# Side-chain changes in a minibinder against 5-formyltetrahydrofolate cyclo-ligase

The target is 5-formyltetrahydrofolate cyclo-ligase from Bacillales.

Target sequence: MKKKELREEMKQQLSSLEQSSYHTLSEQIMSRFFTLGTVQQASTIGITISAFPEVDTEGIIRALWEKGKTVVVPKCSPKDRTMTFYKIENFDQLETVYMQLLEPNPLLTTPVAPNNIDLLVVPGIVYSPSGYRIGYGGGYYDRFLMNYKGHKISLAFDFQLRDDLEKEHFDLPVDLIITNEQMIQCHLNRDEDGQFEDSI

Starting binder sequence: MLEYLKKALPNKKALEIFKKFFIRMIEEEEEEKGIKFTDEEIFYIAKYTSEVFLYFLDEFKLDPNKNEFDDETYEKFEDKSDEMRR

In silico complex, binder last:
């Protein structure tokens, strides 16, 4: 199935989620997220401010603050096609930028370099068990990940997993996917008999 | 807001088209979600969307003074705006 068709099919499925199911599934994902050693050890976590029907990140962010973690959230610049992460300490430091999407207000927040982000939660619409993703099409995370060296995970509803996702040449996968039903170690589903320079 | 848009957009026709498309996008979102954006929110959304509009004109090779901007053009602009949000 073509990338655009998969994205649109999944957007429709996501939009059909009832609110009670959305919150229940998101809470199950949050529960699994906090069992990870990587999460427990990270000092600075990059994560999006969710908008329905994205996996709800509000509870995760509040819990990260309660645990003394630094939370950094992205701001996208269409003009430059760049993405910068900013430290937030409360939700009053956000501003509306497109419809109901929230981003950090640069006047109230401090930018954080990619090298200072220990764990990055990477958003998407469709995911493969191998860690590849279909996003919104702006390419911000694909460009950001080229220079990001920390841990990469994604949060997804289990129905966002698809085996028929075709990867493209320079696509960069995540390391782990957490769903409401499972946690997937993505490297175990990638073909390792090819040229994995880092696997050796 | 109007002063910002006059500086950001290349000409009066571009401003005219952008305002028509932007108002439609805002009204559709407010109706679909049952919400009302504040004036401050509308200003920030307009700032973001005007940047996308400039990319859209370049990518689709559209000239506000020569080309028609109909419903099909609006839908492409809305798709581009949605695409570039993340």
């Amino acid at each position: 199935m073509k990338k655009k068709e998969l994205r649109e099919e999944m957007k429709q499925q996501l939009s059909s989620l009832e609110q009670s199911s959305y919150h229940t599934l998101s809470e199950q994902i949050m529960s699994r997220f906090f069992t990870l050693g990587t999460v427990q050890q990270a000092s600075t976590i990059g994560i999006t401010i969710s908008a329905f029907p994205e996996v709800d990140t509000e509870g995760i962010i509040r819990a990260l603050w309660e645990k003394g973690k630094t939370v950094v959230v992205p701001k996208c610049s269409p003009k430059d096609r760049t993405m910068t992460f900013y430290k937030i300490e409360n939700f009053d430091q956000l501003e509306t930028v497109y419809m109901q999407l929230l981003e950090p207000n640069p006047l109230l927040t401090t930018p954080v370099a990619p090298n200072n982000i220990d764990l990055l939660v990477v958003p998407g619409i469709v995911y493969s068990p191998s860690g590849y993703r279909i996003g919104y099409g702006g390419g911000y995370y694909d460009r950001f990940l080229m220079n990001y060296k920390g841990h990469k995970i994604s949060l997804a509803f289990d129905f966002q997993l698809r085996d028929d996702l075709e990867k493209e040449h320079f696509d960069l996968p995540v390391d782990l996917i957490i769903t409401n039903e499972q946690m997937i170690q993505c490297h175990l589903n990638r073909d390792e008999d090819g040229q994995f320079e880092d696997s050796i | 807001m109007l002063e910002y848009l006059k500086k950001a957009l290349p000409n009066k026709k571009a401003l005219e088209i952008f305002k028509k498309f932007f108002i439609r996008m805002i009204e559709e979102e407010e109706e679909e979600k049952g919400i009302k954006f504040t004036d401050e929110e509308i200003f920030y959304i307009a700032k973001y969307t005007s940047e996308v509009f400039l990319y859209f004109l370049d990518e689709f090779k559209l000239d506000p003074n020569k080309n028609e901007f109909d419903d099909e053009t609006y839908e492409k602009f809305e798709d581009k705006s949605d695409e570039m949000r993340r």

All structures and effects on binding described here are predicted by computation, and none has been measured in the laboratory.

## Helices 2 and 3 and the loop between them

Round 1 introduces p.Tyr48Phe in binder helix 3, and the predicted effect is neutral. Either ring rests against target Pro78, Val97 and Tyr98, which suggests that the hydroxyl adds little on this largely nonpolar surface. The starting design remains the incumbent, the best design so far and the parent of the next variant.

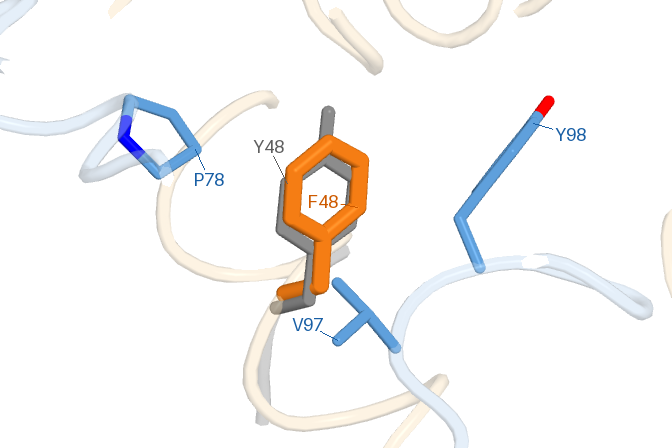
The p.Tyr48Phe mutation beside target Pro78, Val97 and Tyr98, with the old side chain in gray, the new one in orange and target residues in blue. The close-ups each come from a single predicted structure, whose polar contacts are dashed; only those that persist from model to model count as bonds in the text.

In round 2, p.Lys33His in helix 2 leaves predicted binding about the same. Lysine and histidine each only graze target Gln100, so there seems to be little interaction to gain or lose. Lys33 stays.

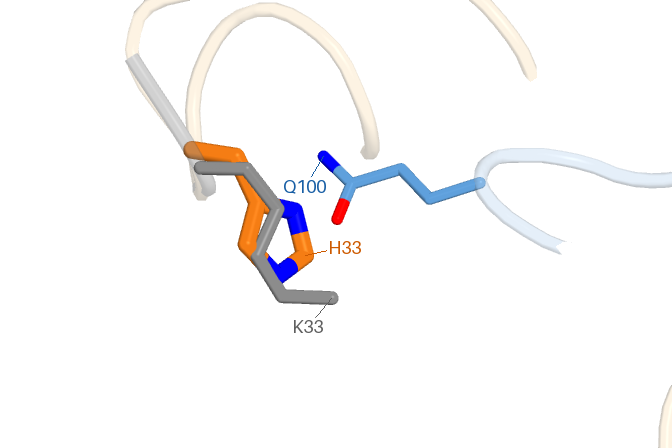
The p.Lys33His mutation near target Gln100.

Round 3 tests p.Glu41Met in helix 3, which is predicted to weaken binding. The glutamate lies against target Thr96, whereas the methionine variant cannot be placed reliably on the target. A charged side chain may suit this polar neighbor better, but no new contacts are available to confirm that. Glu41 is retained.

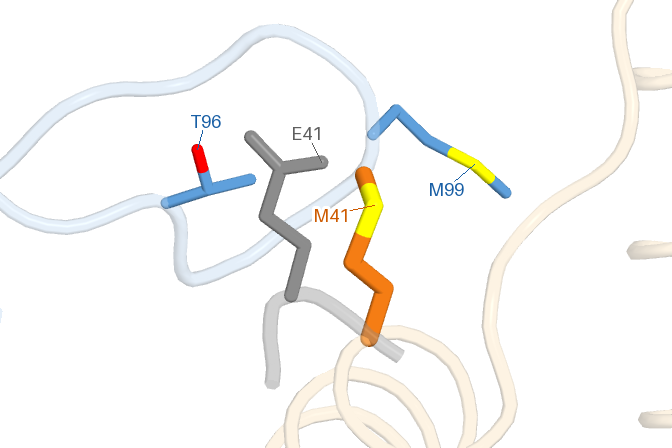
The p.Glu41Met mutation with target Thr96 and Met99.

For p.Tyr48Val, in round 4, the predicted effect is negative. No dependable binding arrangement emerges, and the mutation is dropped. Valine is short and β-branched, so it plausibly fails to span target Pro78, Val97 and Tyr98 as the rings do, and it is also a relatively poor helix former.

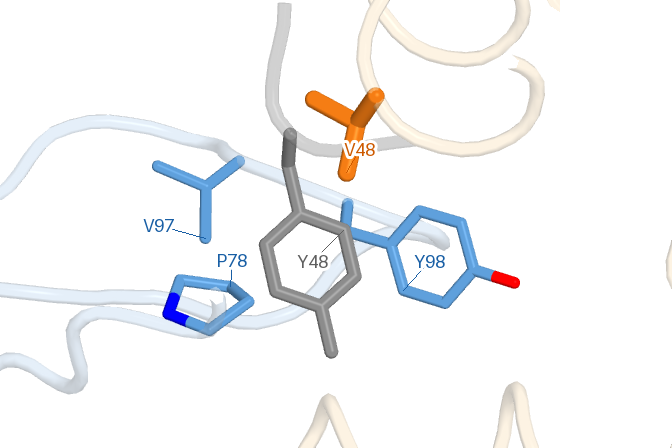
The p.Tyr48Val mutation with target Pro78, Val97 and Tyr98.

Round 5 brings p.Tyr44Asn, a turn away on helix 3, and is predicted to stabilize the complex. The tyrosine only skims target Glu95, Thr96 and Val97, while the compact asparagine hydrogen-bonds to the backbone of Thr96. Farther off, binder Asp82 trades a salt bridge with target Lys11 for a hydrogen bond to target Tyr98. A small amide may fit beside this strand better than a bulky ring, and the variant becomes the incumbent.

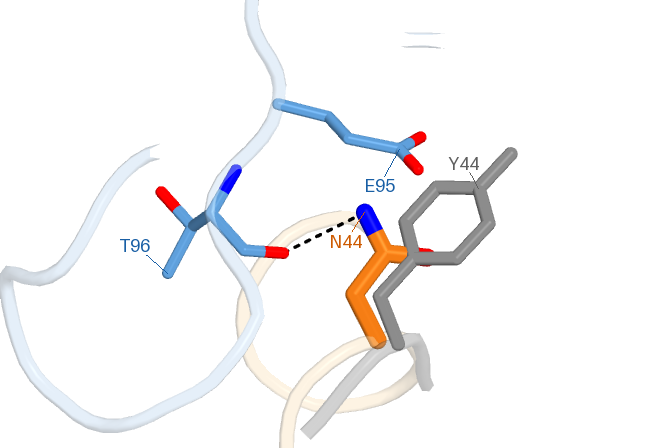
The p.Tyr44Asn mutation beside target Glu95 and Thr96.

The loop mutation p.Phe37Met, in round 6, makes no appreciable difference to predicted binding. Phenylalanine sits against target Met99, which methionine scarcely reaches. Elsewhere, binder Glu51 gains contact with target Pro78 while binder Met25 and Ile45 lose some packing, and these shifts may balance out. Phe37 stays.

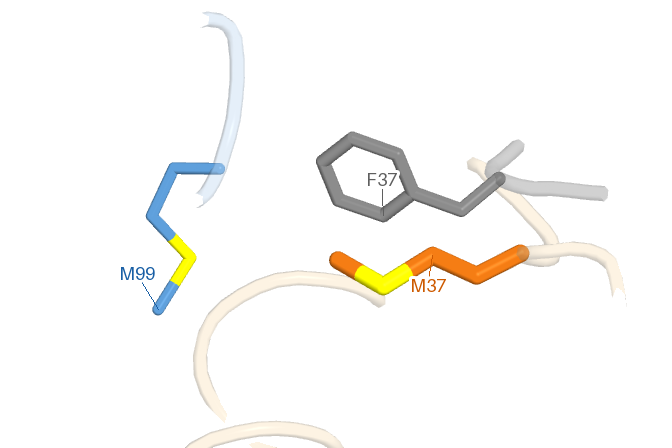
The p.Phe37Met mutation next to target Met99.

In round 7, p.Tyr55Val in helix 3 is predicted to strengthen binding. The tyrosine's hydrogen bond to target Arg81 disappears, and valine merely brushes target Pro78 and Lys79. However, binder Glu59 now forms a salt bridge with Arg81. The benefit is probably indirect, with removal of the ring letting the opposite charges meet. Val55 is carried forward.

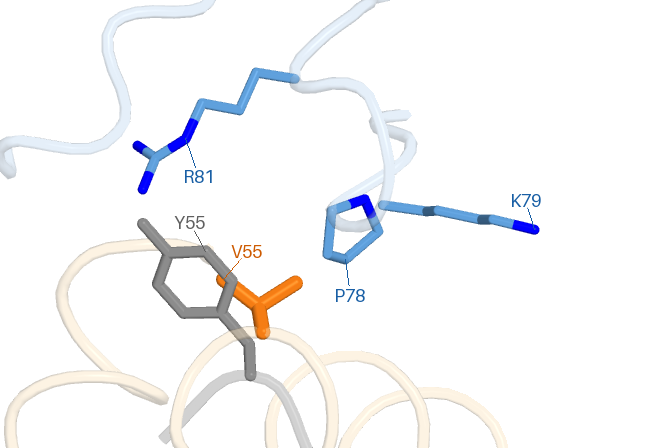
The p.Tyr55Val mutation with target Pro78, Lys79 and Arg81.

Round 8 places p.Glu29Tyr in helix 2, with a positive predicted effect. Glutamate contacts only target Met99, whereas tyrosine also lies against target Gln100 and hydrogen-bonds to it. Binder Ile26 comes into contact with Met99 as well. A ring with a polar tip seems well matched to this target loop, where a nonpolar side chain adjoins an amide. Tyr29 joins the incumbent.

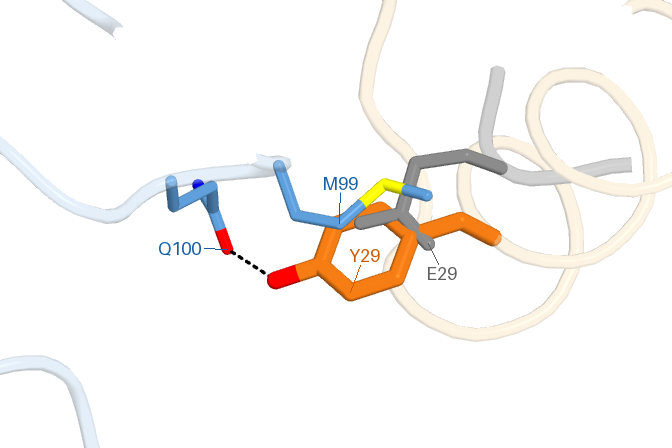
The p.Glu29Tyr mutation beside target Met99 and Gln100.

With p.Met25Leu, also in helix 2, round 9 leaves the predicted stability of the complex essentially unchanged. Leucine keeps methionine's contact with target Met99 but no longer reaches target Tyr98, while binder Glu51 gains contact with target Pro78. The lost contact appears to be minor or compensated, and Met25 remains.

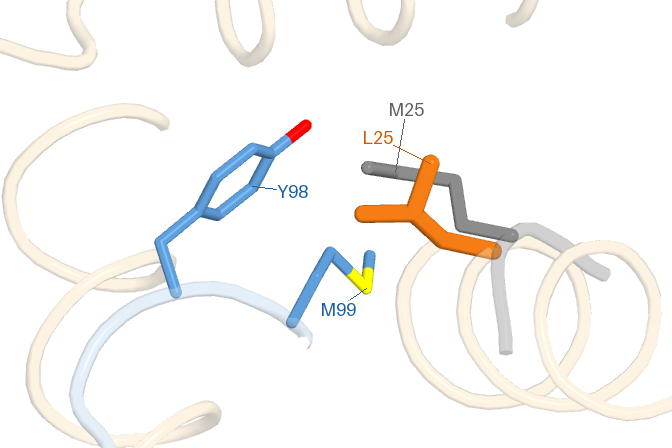
The p.Met25Leu mutation with target Tyr98 and Met99.

Round 10 tries p.Asn44Gln, and the predicted effect is neutral. The longer amide loses the hydrogen bond to the backbone of target Thr96 and sits only loosely by that strand. The bond is therefore unlikely to explain all of the gain in round 5, which may owe more to replacing tyrosine with a slimmer polar residue. The incumbent keeps Asn44.

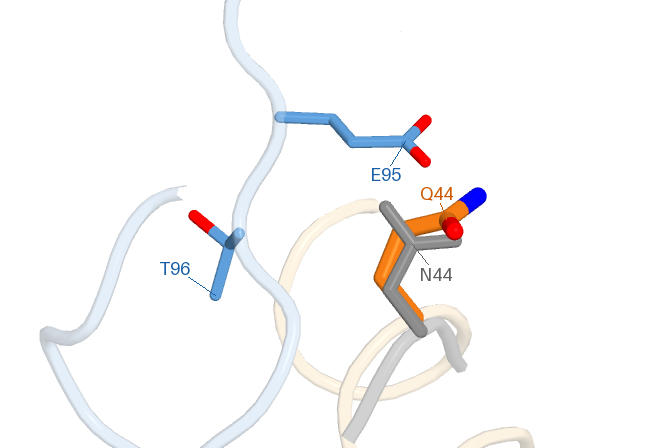
The p.Asn44Gln mutation near target Glu95 and Thr96.

In round 11, p.Phe37Ser is predicted to destabilize the complex severely and is discarded. Phenylalanine leans on target Met99, but the serine variant has no trustworthy modelled placement. Since methionine is tolerated here with little target contact, the requirement may be nonpolar bulk that supports the binder's own loop and flanking helices.

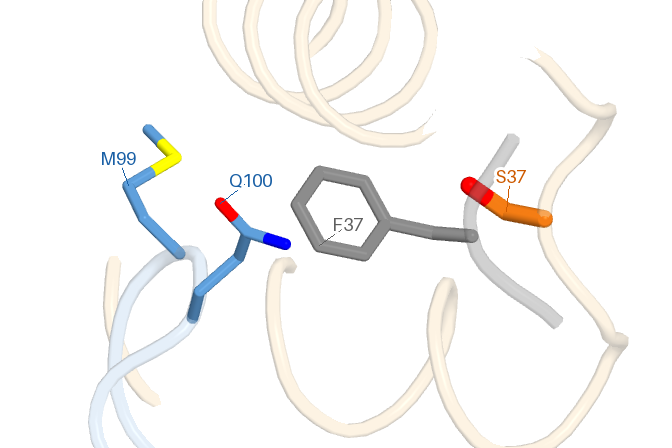
The p.Phe37Ser variant laid onto the earlier design's pose, with target Met99 and Gln100.

## The C-terminal segment and the middle of helix 3

Round 12 makes p.Glu83Arg in helix 4, and the predicted effect is strongly negative. The glutamate nestles against target Gly137, and its backbone hydrogen-bonds to that of target Gly138. With arginine, the binder's position on the target is uncertain. A backbone bond needs no particular side chain, so the reversed charge or greater length may be what disturbs the fit at this glycine-rich loop. Glu83 is kept.

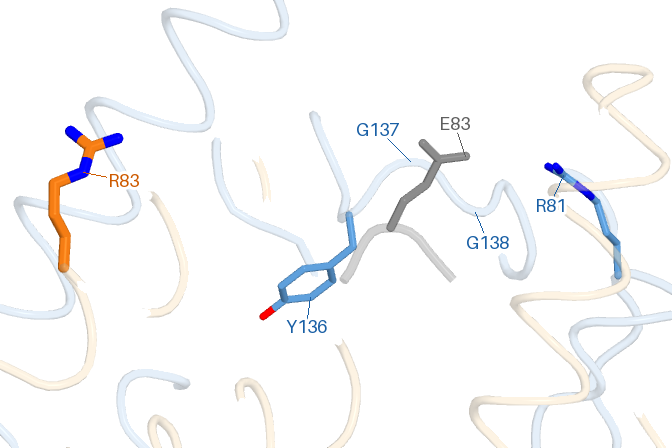
The p.Glu83Arg variant laid onto the earlier design's pose, with target Arg81, Tyr136, Gly137 and Gly138.

Round 13 combines p.Tyr48Phe with p.Arg86Leu, and together they are predicted to strengthen binding. Phe48 preserves the tyrosine's contacts. At the binder's C-terminus, arginine forms a salt bridge with target Glu54, hydrogen-bonds to the backbone of target Ile49 and touches target Tyr136. Leucine instead settles among target Pro74, Cys76, Met83, Glu103 and Tyr140, while binder Arg85 gains a hydrogen bond to Tyr136.

Because p.Tyr48Phe alone is neutral in round 1, burial of leucine in this mostly nonpolar site is the likelier cause, although that comparison involves an earlier background and p.Arg86Leu is not tested alone. Both mutations enter the incumbent.

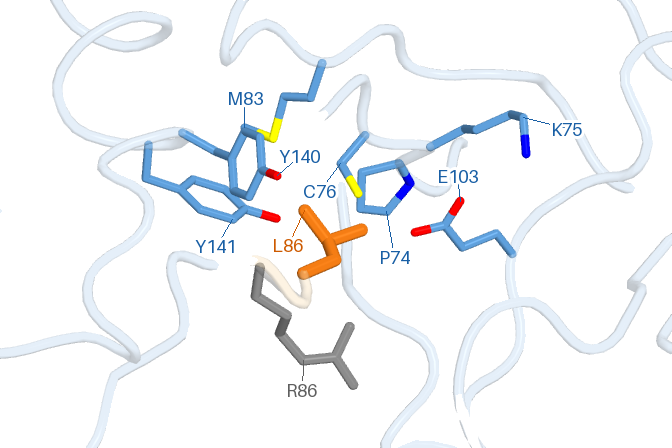
The p.Arg86Leu mutation among target Pro74, Lys75, Cys76, Met83, Glu103, Tyr140 and Tyr141.

Predicted binding holds about level under p.Phe48Arg in round 14. Arginine retains contact with target Pro78 and Val97, hydrogen-bonds to the backbone of target Cys76 and forms a salt bridge with target Glu103. On the other hand, it loses target Tyr98 and approaches the like charge of target Lys75, while binder Tyr29 and Ile35 disengage from target Gln100. Gains and losses appear to cancel, and Phe48 stays.

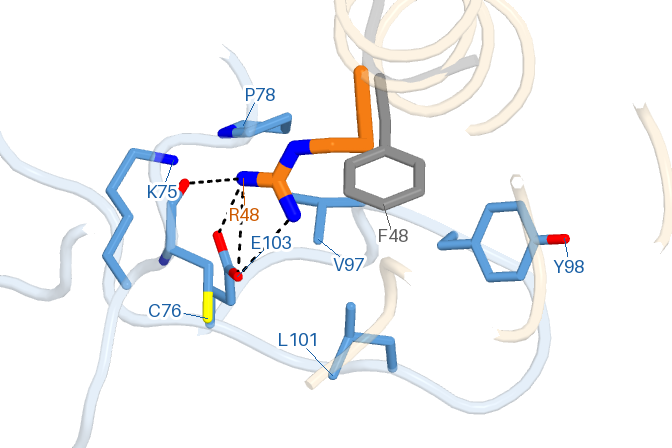
The p.Phe48Arg mutation with target Lys75, Cys76, Pro78, Val97, Tyr98, Leu101 and Glu103.

Round 15 introduces p.Asp79Gln in helix 4, with no clear predicted effect. Both side chains make only glancing contact with target Lys4, so the negative charge seems to contribute little. The incumbent is unchanged.

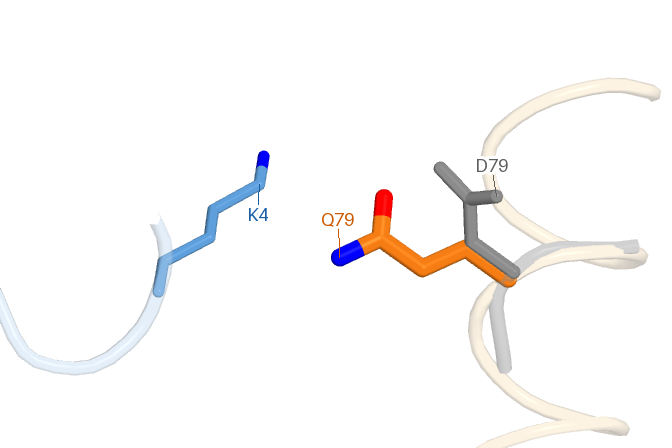
The p.Asp79Gln mutation near target Lys4.

In round 16, p.Phe48Leu is predicted to weaken binding sharply. Leucine still meets target Pro78 and Val97 but not Tyr98. The losses extend further: binder Ile35 parts from target Gln100, binder Ile45 from target Met99, and binder Asn44 from the backbone of target Thr96. Arginine also gives up Tyr98 at no net predicted cost, so leucine may suffer because it covers less surface and offers no polar bonds in return. Phe48 is retained.

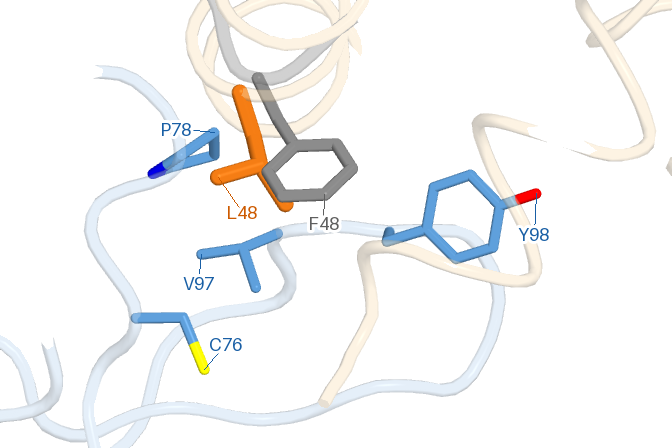
The p.Phe48Leu mutation with target Cys76, Pro78, Val97 and Tyr98.

## Helix 2 and the target's Met99 loop

Round 17 tests p.Tyr29Ser, which is predicted to destabilize the complex. Serine stays in touch with target Met99 but loses both the packing and the hydrogen bond with target Gln100. Taken with round 8, this suggests that polarity alone is insufficient and that the ring supplies useful reach and surface. Tyr29 stays.

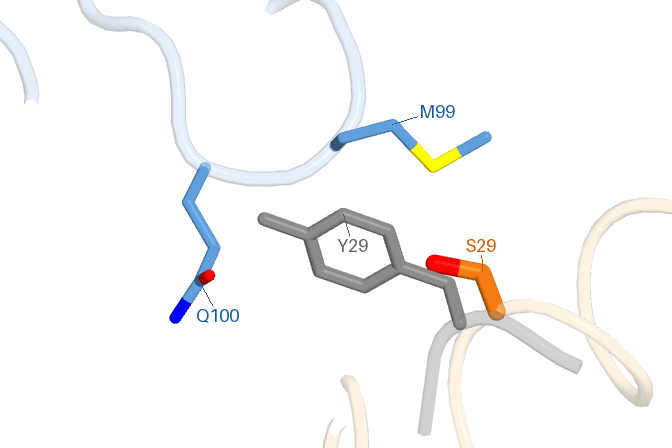
The p.Tyr29Ser mutation beside target Met99 and Gln100.

## The interface as a whole

The best design in the series is the incumbent from round 13, carrying p.Glu29Tyr, p.Tyr44Asn, p.Tyr48Phe, p.Tyr55Val and p.Arg86Leu. Its predicted binding is far better than that of the starting design, and its interface is modelled with confidence.

Final binder sequence: MLEYLKKALPNKKALEIFKKFFIRMIEEYEEEKGIKFTDEEIFNIAKFTSEVFLVFLDEFKLDPNKNEFDDETYEKFEDKSDEMRL

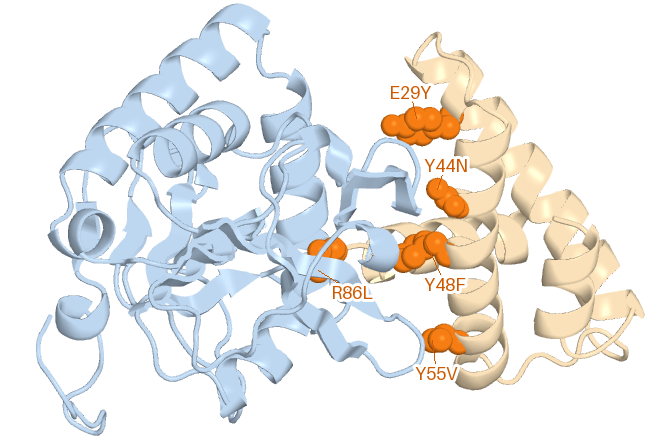
The whole final complex, with the target in pale blue, the binder in pale orange and side chains that differ from the start as orange spheres.

The predictions favor a binder that covers target Pro78 and the stretch from Thr96 to Gln100 with large side chains. Binder position 48 suits an aromatic ring, with arginine a comparable alternative that brings polar bonds. Position 29 favors tyrosine, which reaches both target Met99 and Gln100, and position 37 calls for nonpolar bulk such as phenylalanine or methionine. Smaller residues fare better than tyrosine on either side of position 48: an amide at 44, and valine at 55, where it appears to leave binder Glu59 room to pair with target Arg81.

At the binder's C-terminus, the predictions favor Glu83 against the target's glycine-rich loop, alongside an Arg85 that pairs with target Glu54, and probably leucine at 86 in the site lined by target Pro74, Met83 and Tyr140. They argue against valine or leucine at binder position 48, serine at 29 or 37, methionine in place of Glu41, and charge reversal to arginine at 83.